Client: The target is the ribonuclease P protein component from Micrococcaceae.

Target sequence: MLPQRHRMRTSTEFSHAFRSGIRTGRRNIVVSTAKNPGKTTQVGFIVSKAVGNAVTRNLVKRRLRELAALTCAAHPEGYAIAVRALPASASASWDQLRRDYESALETAFAKLDLHQSKEKP

Starting minibinder: DEEVDLVLIFLDAQGRPREVPATMTAEEARSGEARRIIGRAVERDLPDFSEARKRSVLDFTLAMLDSFLSQ

Modelled complex:
């Protein structure tokens, strides 16, 4: 019998993790970051019509894809990260989008490290 | 009518980046159709993954959609 601890998270468990994680807003994106202990880092992003037409959305997708790949390379395990592109991303420069993304994750990782059960109200 | 684009990115067991893009309408994203659309994309792009791993990718994606679209 001895059940294996190989079970992956369910949708409900991921939703709970995001609600208990860190949500960081910036001008161009909102990032939800949660720990995913012992599991491969997963990054997803959403680019909706609010960002613009197909050409604009493809540009934003390409930029976010590159940033997400760098995140996965730097942190192969341990995180679940969800990124929503905001309308301002349509006119953001590469540097502006990159700075928002990097800044949001830096803040989120720092806060997750501080939430090791020590600062619960 | 309106499109929602999503892309999932993660490393496979060999440390290579894998991507699963999907597009759906906003209506589909808020409905049970999202599970079917994402499931097909996972089967399309990750046929070599175990069923458990594919389910994890699917469940992560649905939670991400729920988190942003219920907002």

Consultant: All structures and outcomes here are computed predictions, and none has been confirmed by experiment.

Client: The first round is E2Q. What does it do?

Consultant: The binder's Glu2 sits in a loop, resting against the target's Lys49. With glutamine, predicted affinity is about the same, so the starting design remains the template, the best design so far. Gln2 only grazes the target's Lys49 and Ala50, which suggests that the negative charge here contributes little.

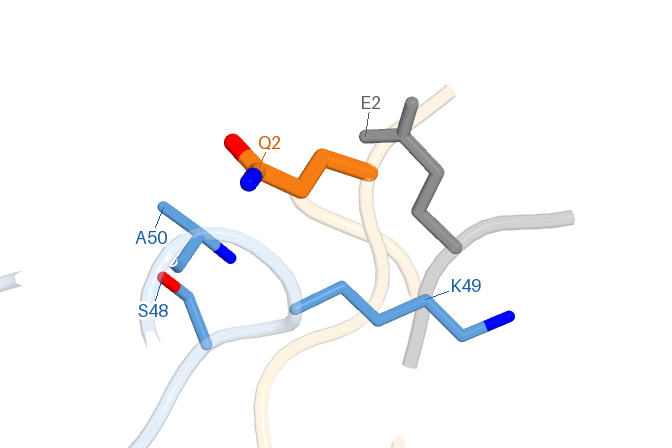
E2Q is shown with the old side chain in gray, the new one in orange, and target residues Ser48, Lys49 and Ala50 in blue. These views use one predicted model apiece and draw its polar contacts as dashes; the description keeps to bonds found in a majority of the models.

Client: What about S56W, in the binder's third helix?

Consultant: Ser56 lies against the target's Met8. The variant is inferior by the score. Tryptophan reaches the target's Phe14, Asn36 and Gln42, while binder Ala63 loses contact with target Ser15. The large ring may find its new partners at the cost of how the helix sits.

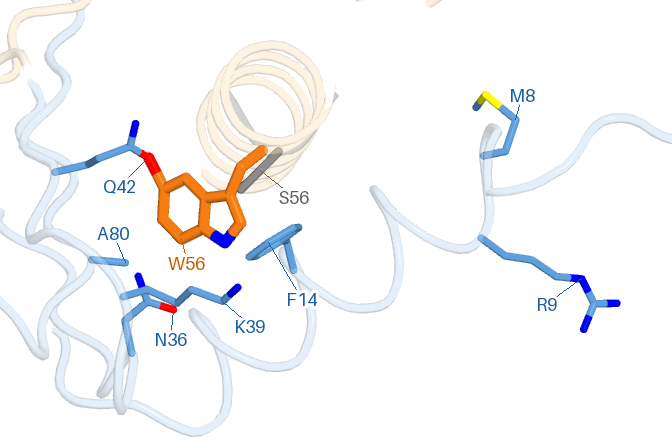
S56W is shown with target residues including Met8, Phe14, Asn36 and Gln42.

Client: How do I9G and L11P fare together?

Consultant: Both are in the binder's first strand. Ile9 makes a backbone hydrogen bond with the target's Val43 and packs against its Arg65 and Ala68, while Leu11 covers its Cys72 and Pro76. Predicted affinity is lower. Gly9 keeps only the backbone bond, and Pro11 meets the target's Thr40 and Cys72. Lost packing and two residues poorly suited to strands are plausible causes, though this round cannot apportion the blame.

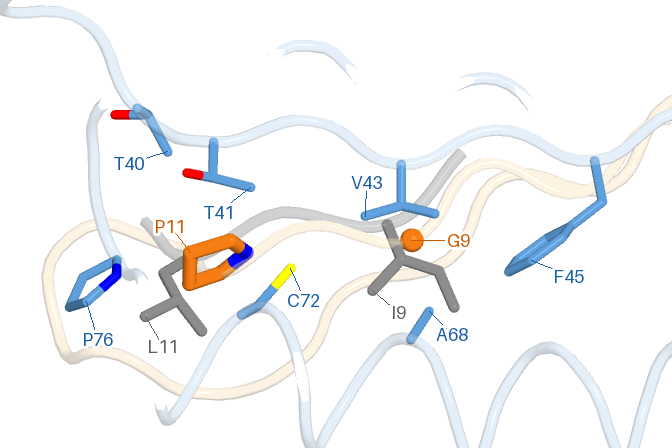
I9G and L11P are shown with target residues including Val43, Ala68, Cys72 and Pro76.

Client: And A63G?

Consultant: Ala63, in the third helix, touches the target's Phe14, Ser15 and Phe18. The glycine variant is expected to be a stronger binder and becomes the template. Gly63 hardly meets those residues, but binder Leu62 now contacts target Ser11, and binder Asp66 hydrogen-bonds to target Ser15. Glycine usually costs a helix some stability, yet removing the methyl group may let this one settle closer.

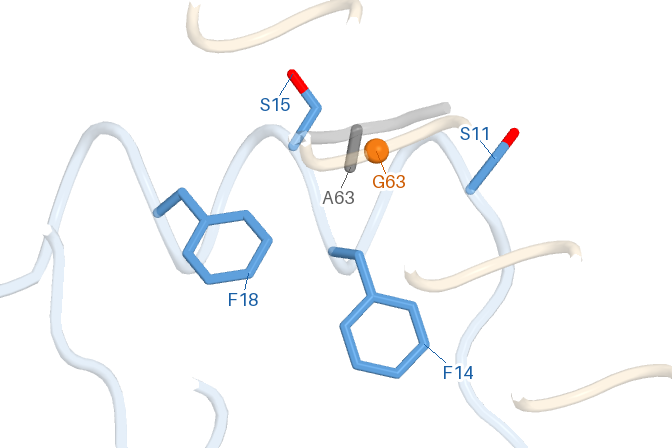
A63G is shown with the target's Ser11, Phe14, Ser15 and Phe18.

Client: What happens with S70Y?

Consultant: Ser70, near the end of that helix, just brushes the target's Arg19. Tyrosine gives lower predicted affinity. It finds no lasting partner, and although some packing appears elsewhere, the losses include the salt bridge from binder Glu3 to target Arg57 and the contact of binder Leu62 with target Ser11. The cost may come from a shift in the overall fit.

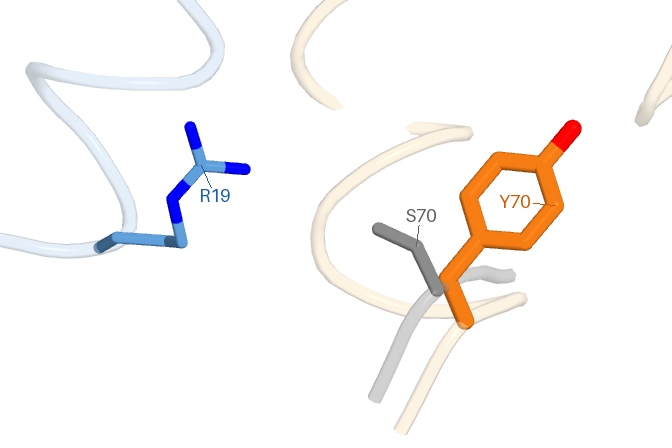
S70Y is shown with the target's Arg19.

Client: How does S67N compare?

Consultant: The binder's Ser67 rests on the target's Phe18. The two designs are about level by the score, so the template stays. Asn67 keeps that contact and adds a hydrogen bond to target Ser32, while binder Glu3 loses its salt bridge to target Arg57. The gains and losses may cancel.

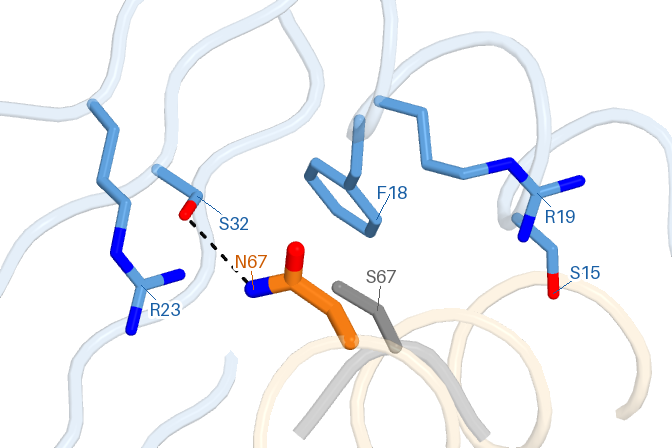
S67N is shown with target residues including Phe18 and Ser32.

Client: What does L8F do in the first strand?

Consultant: Leu8 has only glancing contact with the target's Val43 and Gly44. This variant is expected to be a weaker binder. Phenylalanine also stays at the margin, and neighboring Ile9 loses its contact with target Ala68. The ring may disturb the strand, but the contacts offer no firm explanation.

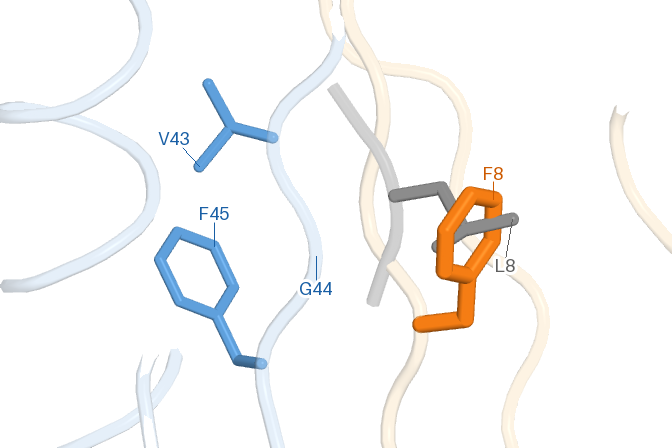
L8F is shown with the target's Val43, Gly44 and Phe45.

Client: And F68I, back in the third helix?

Consultant: The binder's Phe68 lies across the target's Ile46, Ala82, Val83 and Arg84, with a backbone hydrogen bond to that arginine. Predicted affinity is essentially unchanged, and the template keeps phenylalanine. Isoleucine still touches target Ile46 and Arg84, so a smaller hydrophobic group covering those residues seems sufficient.

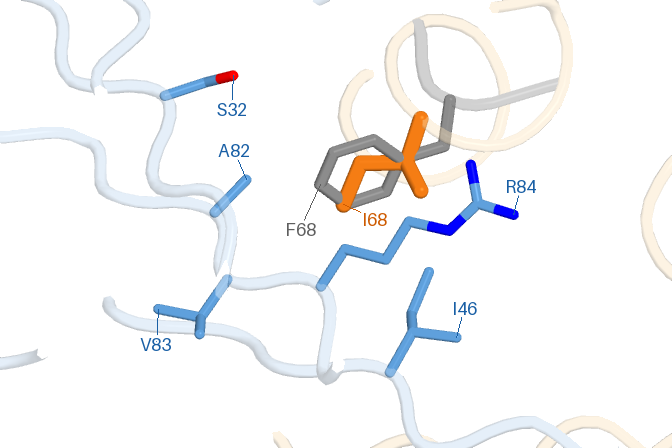
F68I is shown with target residues including Ile46, Ala82, Val83 and Arg84.

Client: What comes of S56Y?

Consultant: In the current template, Ser56 hydrogen-bonds to the target's Gln42. Tyrosine is inferior by the score. It packs against the target's Met8, Phe14, Lys39 and Gln42 and hydrogen-bonds to its Asn36 and the backbone of its Thr40, but binder Leu11 leaves target Pro76. As with tryptophan, a large ring probably disturbs the fit elsewhere, so extra contacts alone are a poor guide.

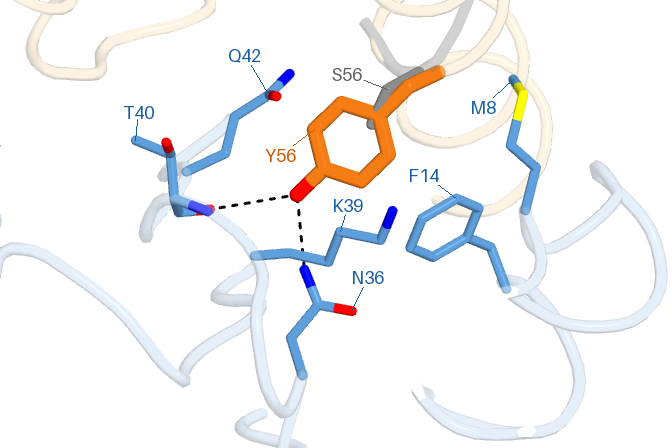
S56Y is shown with the target's Met8, Phe14, Asn36, Lys39, Thr40 and Gln42.

Client: How about V7T?

Consultant: The binder's Val7 pairs backbone to backbone with the target's Phe45 and packs against both that residue and target Lys61. Predicted affinity is lower with threonine. The Phe45 contacts survive, but the Lys61 contact goes, and binder Leu6 loses target Ile46. Threonine has nearly the shape of valine, so its polar hydroxyl is the likely liability.

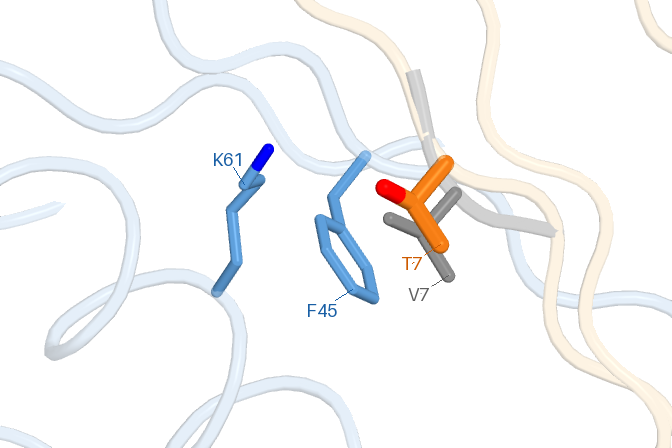
V7T is shown with the target's Phe45 and Lys61.

Client: What is the effect of D66Q?

Consultant: The binder's Asp66 hydrogen-bonds to the target's Ser15 and forms a salt bridge with its Arg19. The variant is expected to bind about equally well and is not carried forward. Gln66 merely skims the target's Ser11, Thr12 and Ser15. The aspartate's polar bonds may be worth little overall, as is common where water competes for them.

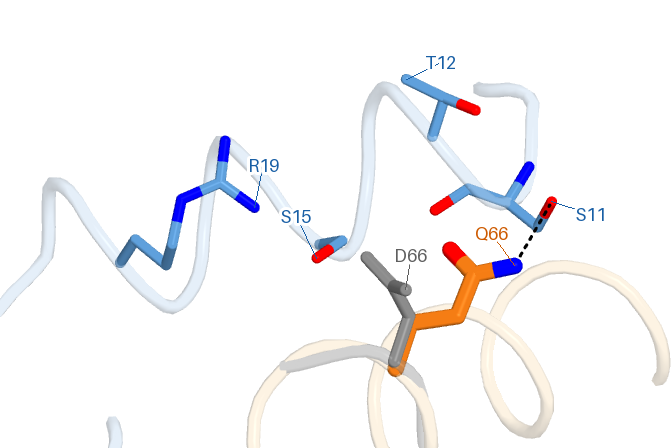
D66Q is shown with the target's Ser11, Thr12, Ser15 and Arg19.

Client: The next round combines E3K and F68Y. How does it go?

Consultant: Glu3, in the first strand, forms salt bridges with the target's Lys49 and Arg57, and Phe68 covers the target patch around Ile46 and Arg84. The pair is comparable by the score, leaving the template in place. Lys3 loses the bridges but makes a backbone hydrogen bond with target Lys49. Tyr68 still contacts target Ile46 and Arg84, and binder Gln71 gains a hydrogen bond to the latter. Both substitutions may be neutral, or they may offset each other.

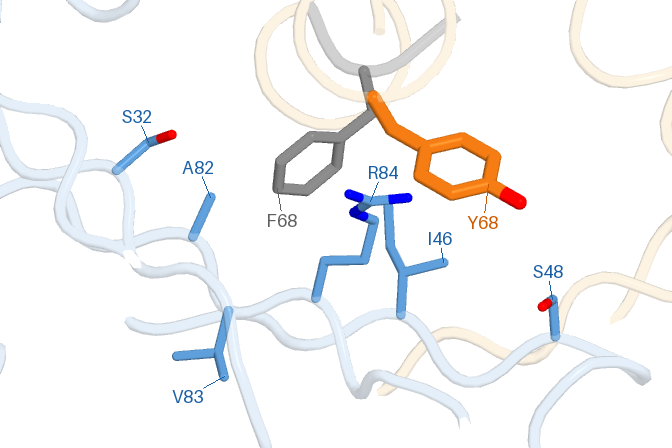
F68Y is shown with target residues including Ile46, Ala82 and Arg84.

Client: What about L11D?

Consultant: The binder's Leu11 sits against the target's Cys72 and Pro76. Aspartate is expected to make a weaker binder. It scarcely reaches Cys72 and no longer meets Pro76, probably because a short, charged side chain is a poor match for this nonpolar patch.

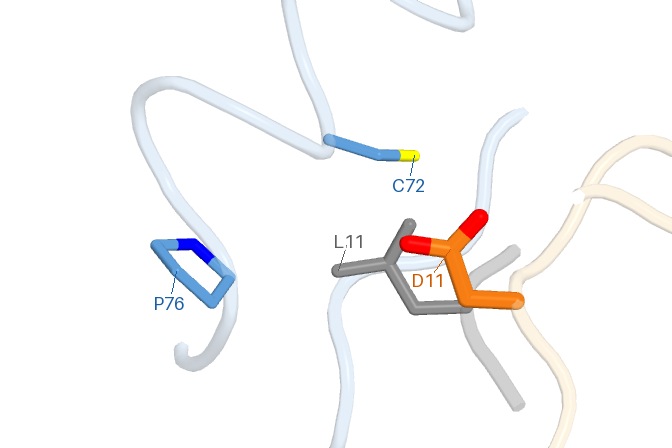
L11D is shown with the target's Cys72 and Pro76.

Client: And D1Y, at the binder's N-terminus?

Consultant: Asp1 leans on the target's Lys49. Predicted affinity is lower after the substitution. Tyrosine makes no consistent contact with the target, so the likely cost is losing an acidic group beside the positive lysine.

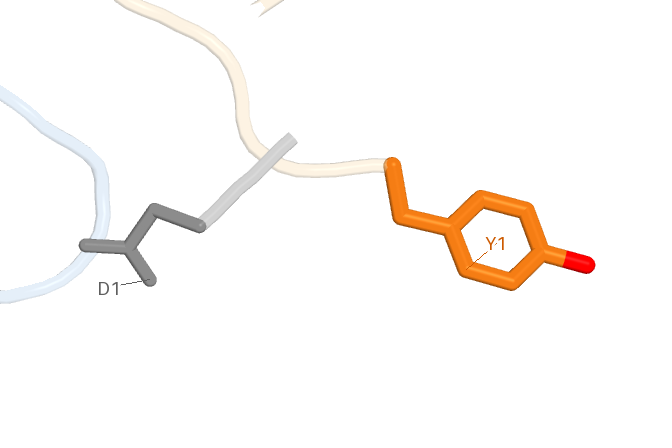
D1Y is shown with the old binder laid onto the new pose and no target residue near enough to draw.

Client: How does S67F turn out?

Consultant: The template's Ser67 contacts the target's Phe18. Predicted affinity stays about where it is, and serine is retained. Phe67 spreads over the target's Phe18, Arg19, Arg23 and Ser32. Together with the asparagine result, this suggests a position that has room for larger residues but gains little from them.

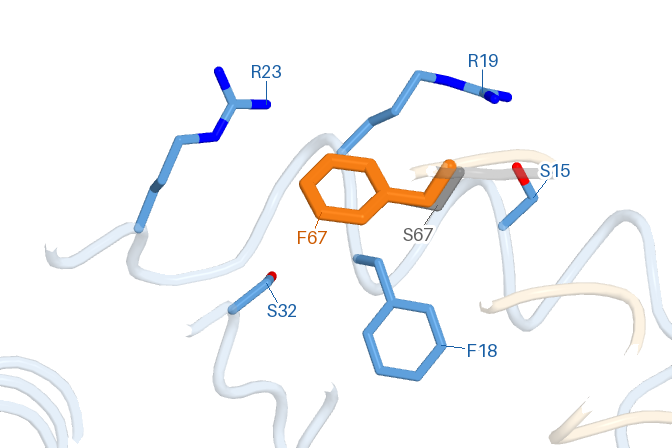
S67F is shown with target residues including Phe18, Arg19, Arg23 and Ser32.

Client: What does V57A do?

Consultant: Val57, in the binder's third helix, only brushes the target's Gln42. Alanine is superior by the score and joins A63G in the template. It touches Gln42 just as lightly. Elsewhere, binder Leu11 gains target Thr40, while binder Glu3 loses its salt bridge to target Lys49 and binder Ile9 leaves target Arg65. These contacts do not explain the gain, though a smaller residue that favors helices may help the binder settle.

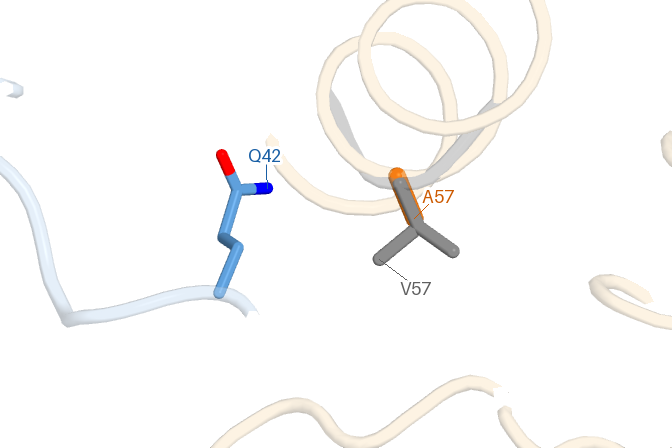
V57A is shown with the target's Gln42.

Client: And V4L together with F10Q?

Consultant: In the first strand, Val4 grazes the target's Ile46, Val47 and Ser48, and Phe10 rests on its Gln42. Predicted affinity is higher, and both substitutions enter the template. Leu4 packs against target Ser48, while Gln10 keeps the Gln42 contact and adds a hydrogen bond to it. Nearby packing shifts too, with binder Ile9 regaining target Arg65 and binder Val7 losing target Lys61. Longer reach at position 4 and a polar partner at position 10 could each help, but neither is tested alone.

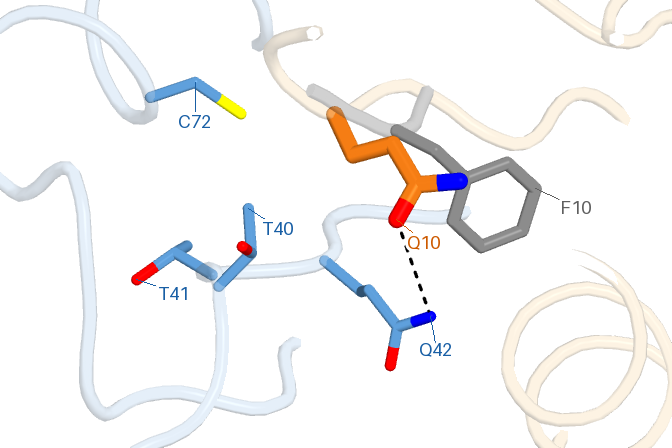
F10Q is shown with the target's Thr40, Thr41, Gln42 and Cys72.

Client: Which design is best overall?

Consultant: The one carrying V4L, F10Q, V57A and A63G. It is far superior to the start by the score, and its interface is predicted with confidence.

Final sequence: DEELDLVLIQLDAQGRPREVPATMTAEEARSGEARRIIGRAVERDLPDFSEARKRSALDFTLGMLDSFLSQ

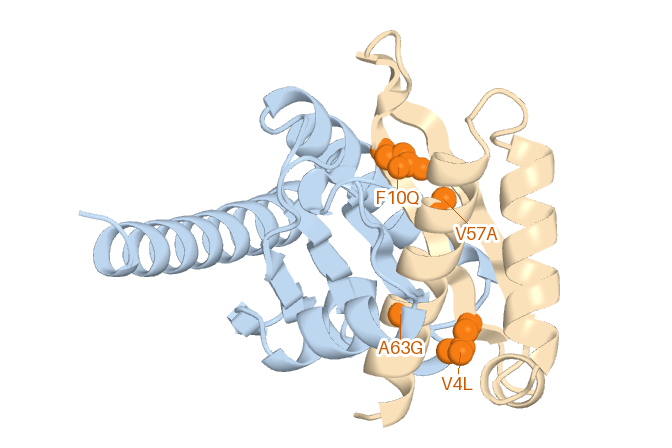
The final complex is shown with the target in pale blue, the binder in pale orange, and side chains that differ from the start as orange spheres.

Client: So what does this target want from a binder?

Consultant: The predictions favor a strand and a helix working together. Binder positions 3, 5, 7 and 9 pair through their backbones with the target's Lys49, Val47, Phe45 and Val43. Hydrophobic side chains suit binder positions 7 and 11, and probably 9, while Leu4 and Gln10 are favored as a pair. The binder's acidic Glu3, Asp5 and Glu19 meet the target's basic Arg57, Lys61 and Arg65, although the charge at position 3 appears dispensable.

On the helix, the binder's Phe60 and Met64 cover the target surface around Phe14, Phe18, Gly44 and Ile46, though neither is varied here. Binder position 68 accepts a sizeable aliphatic or aromatic residue, and positions 66 and 67 tolerate the changes tried. Small side chains are favored at 56, 57 and 63. The predictions argue against aromatic rings at binder positions 1, 8, 56 and 70, polar replacements at 7 and 11, and glycine combined with proline in the pairing strand.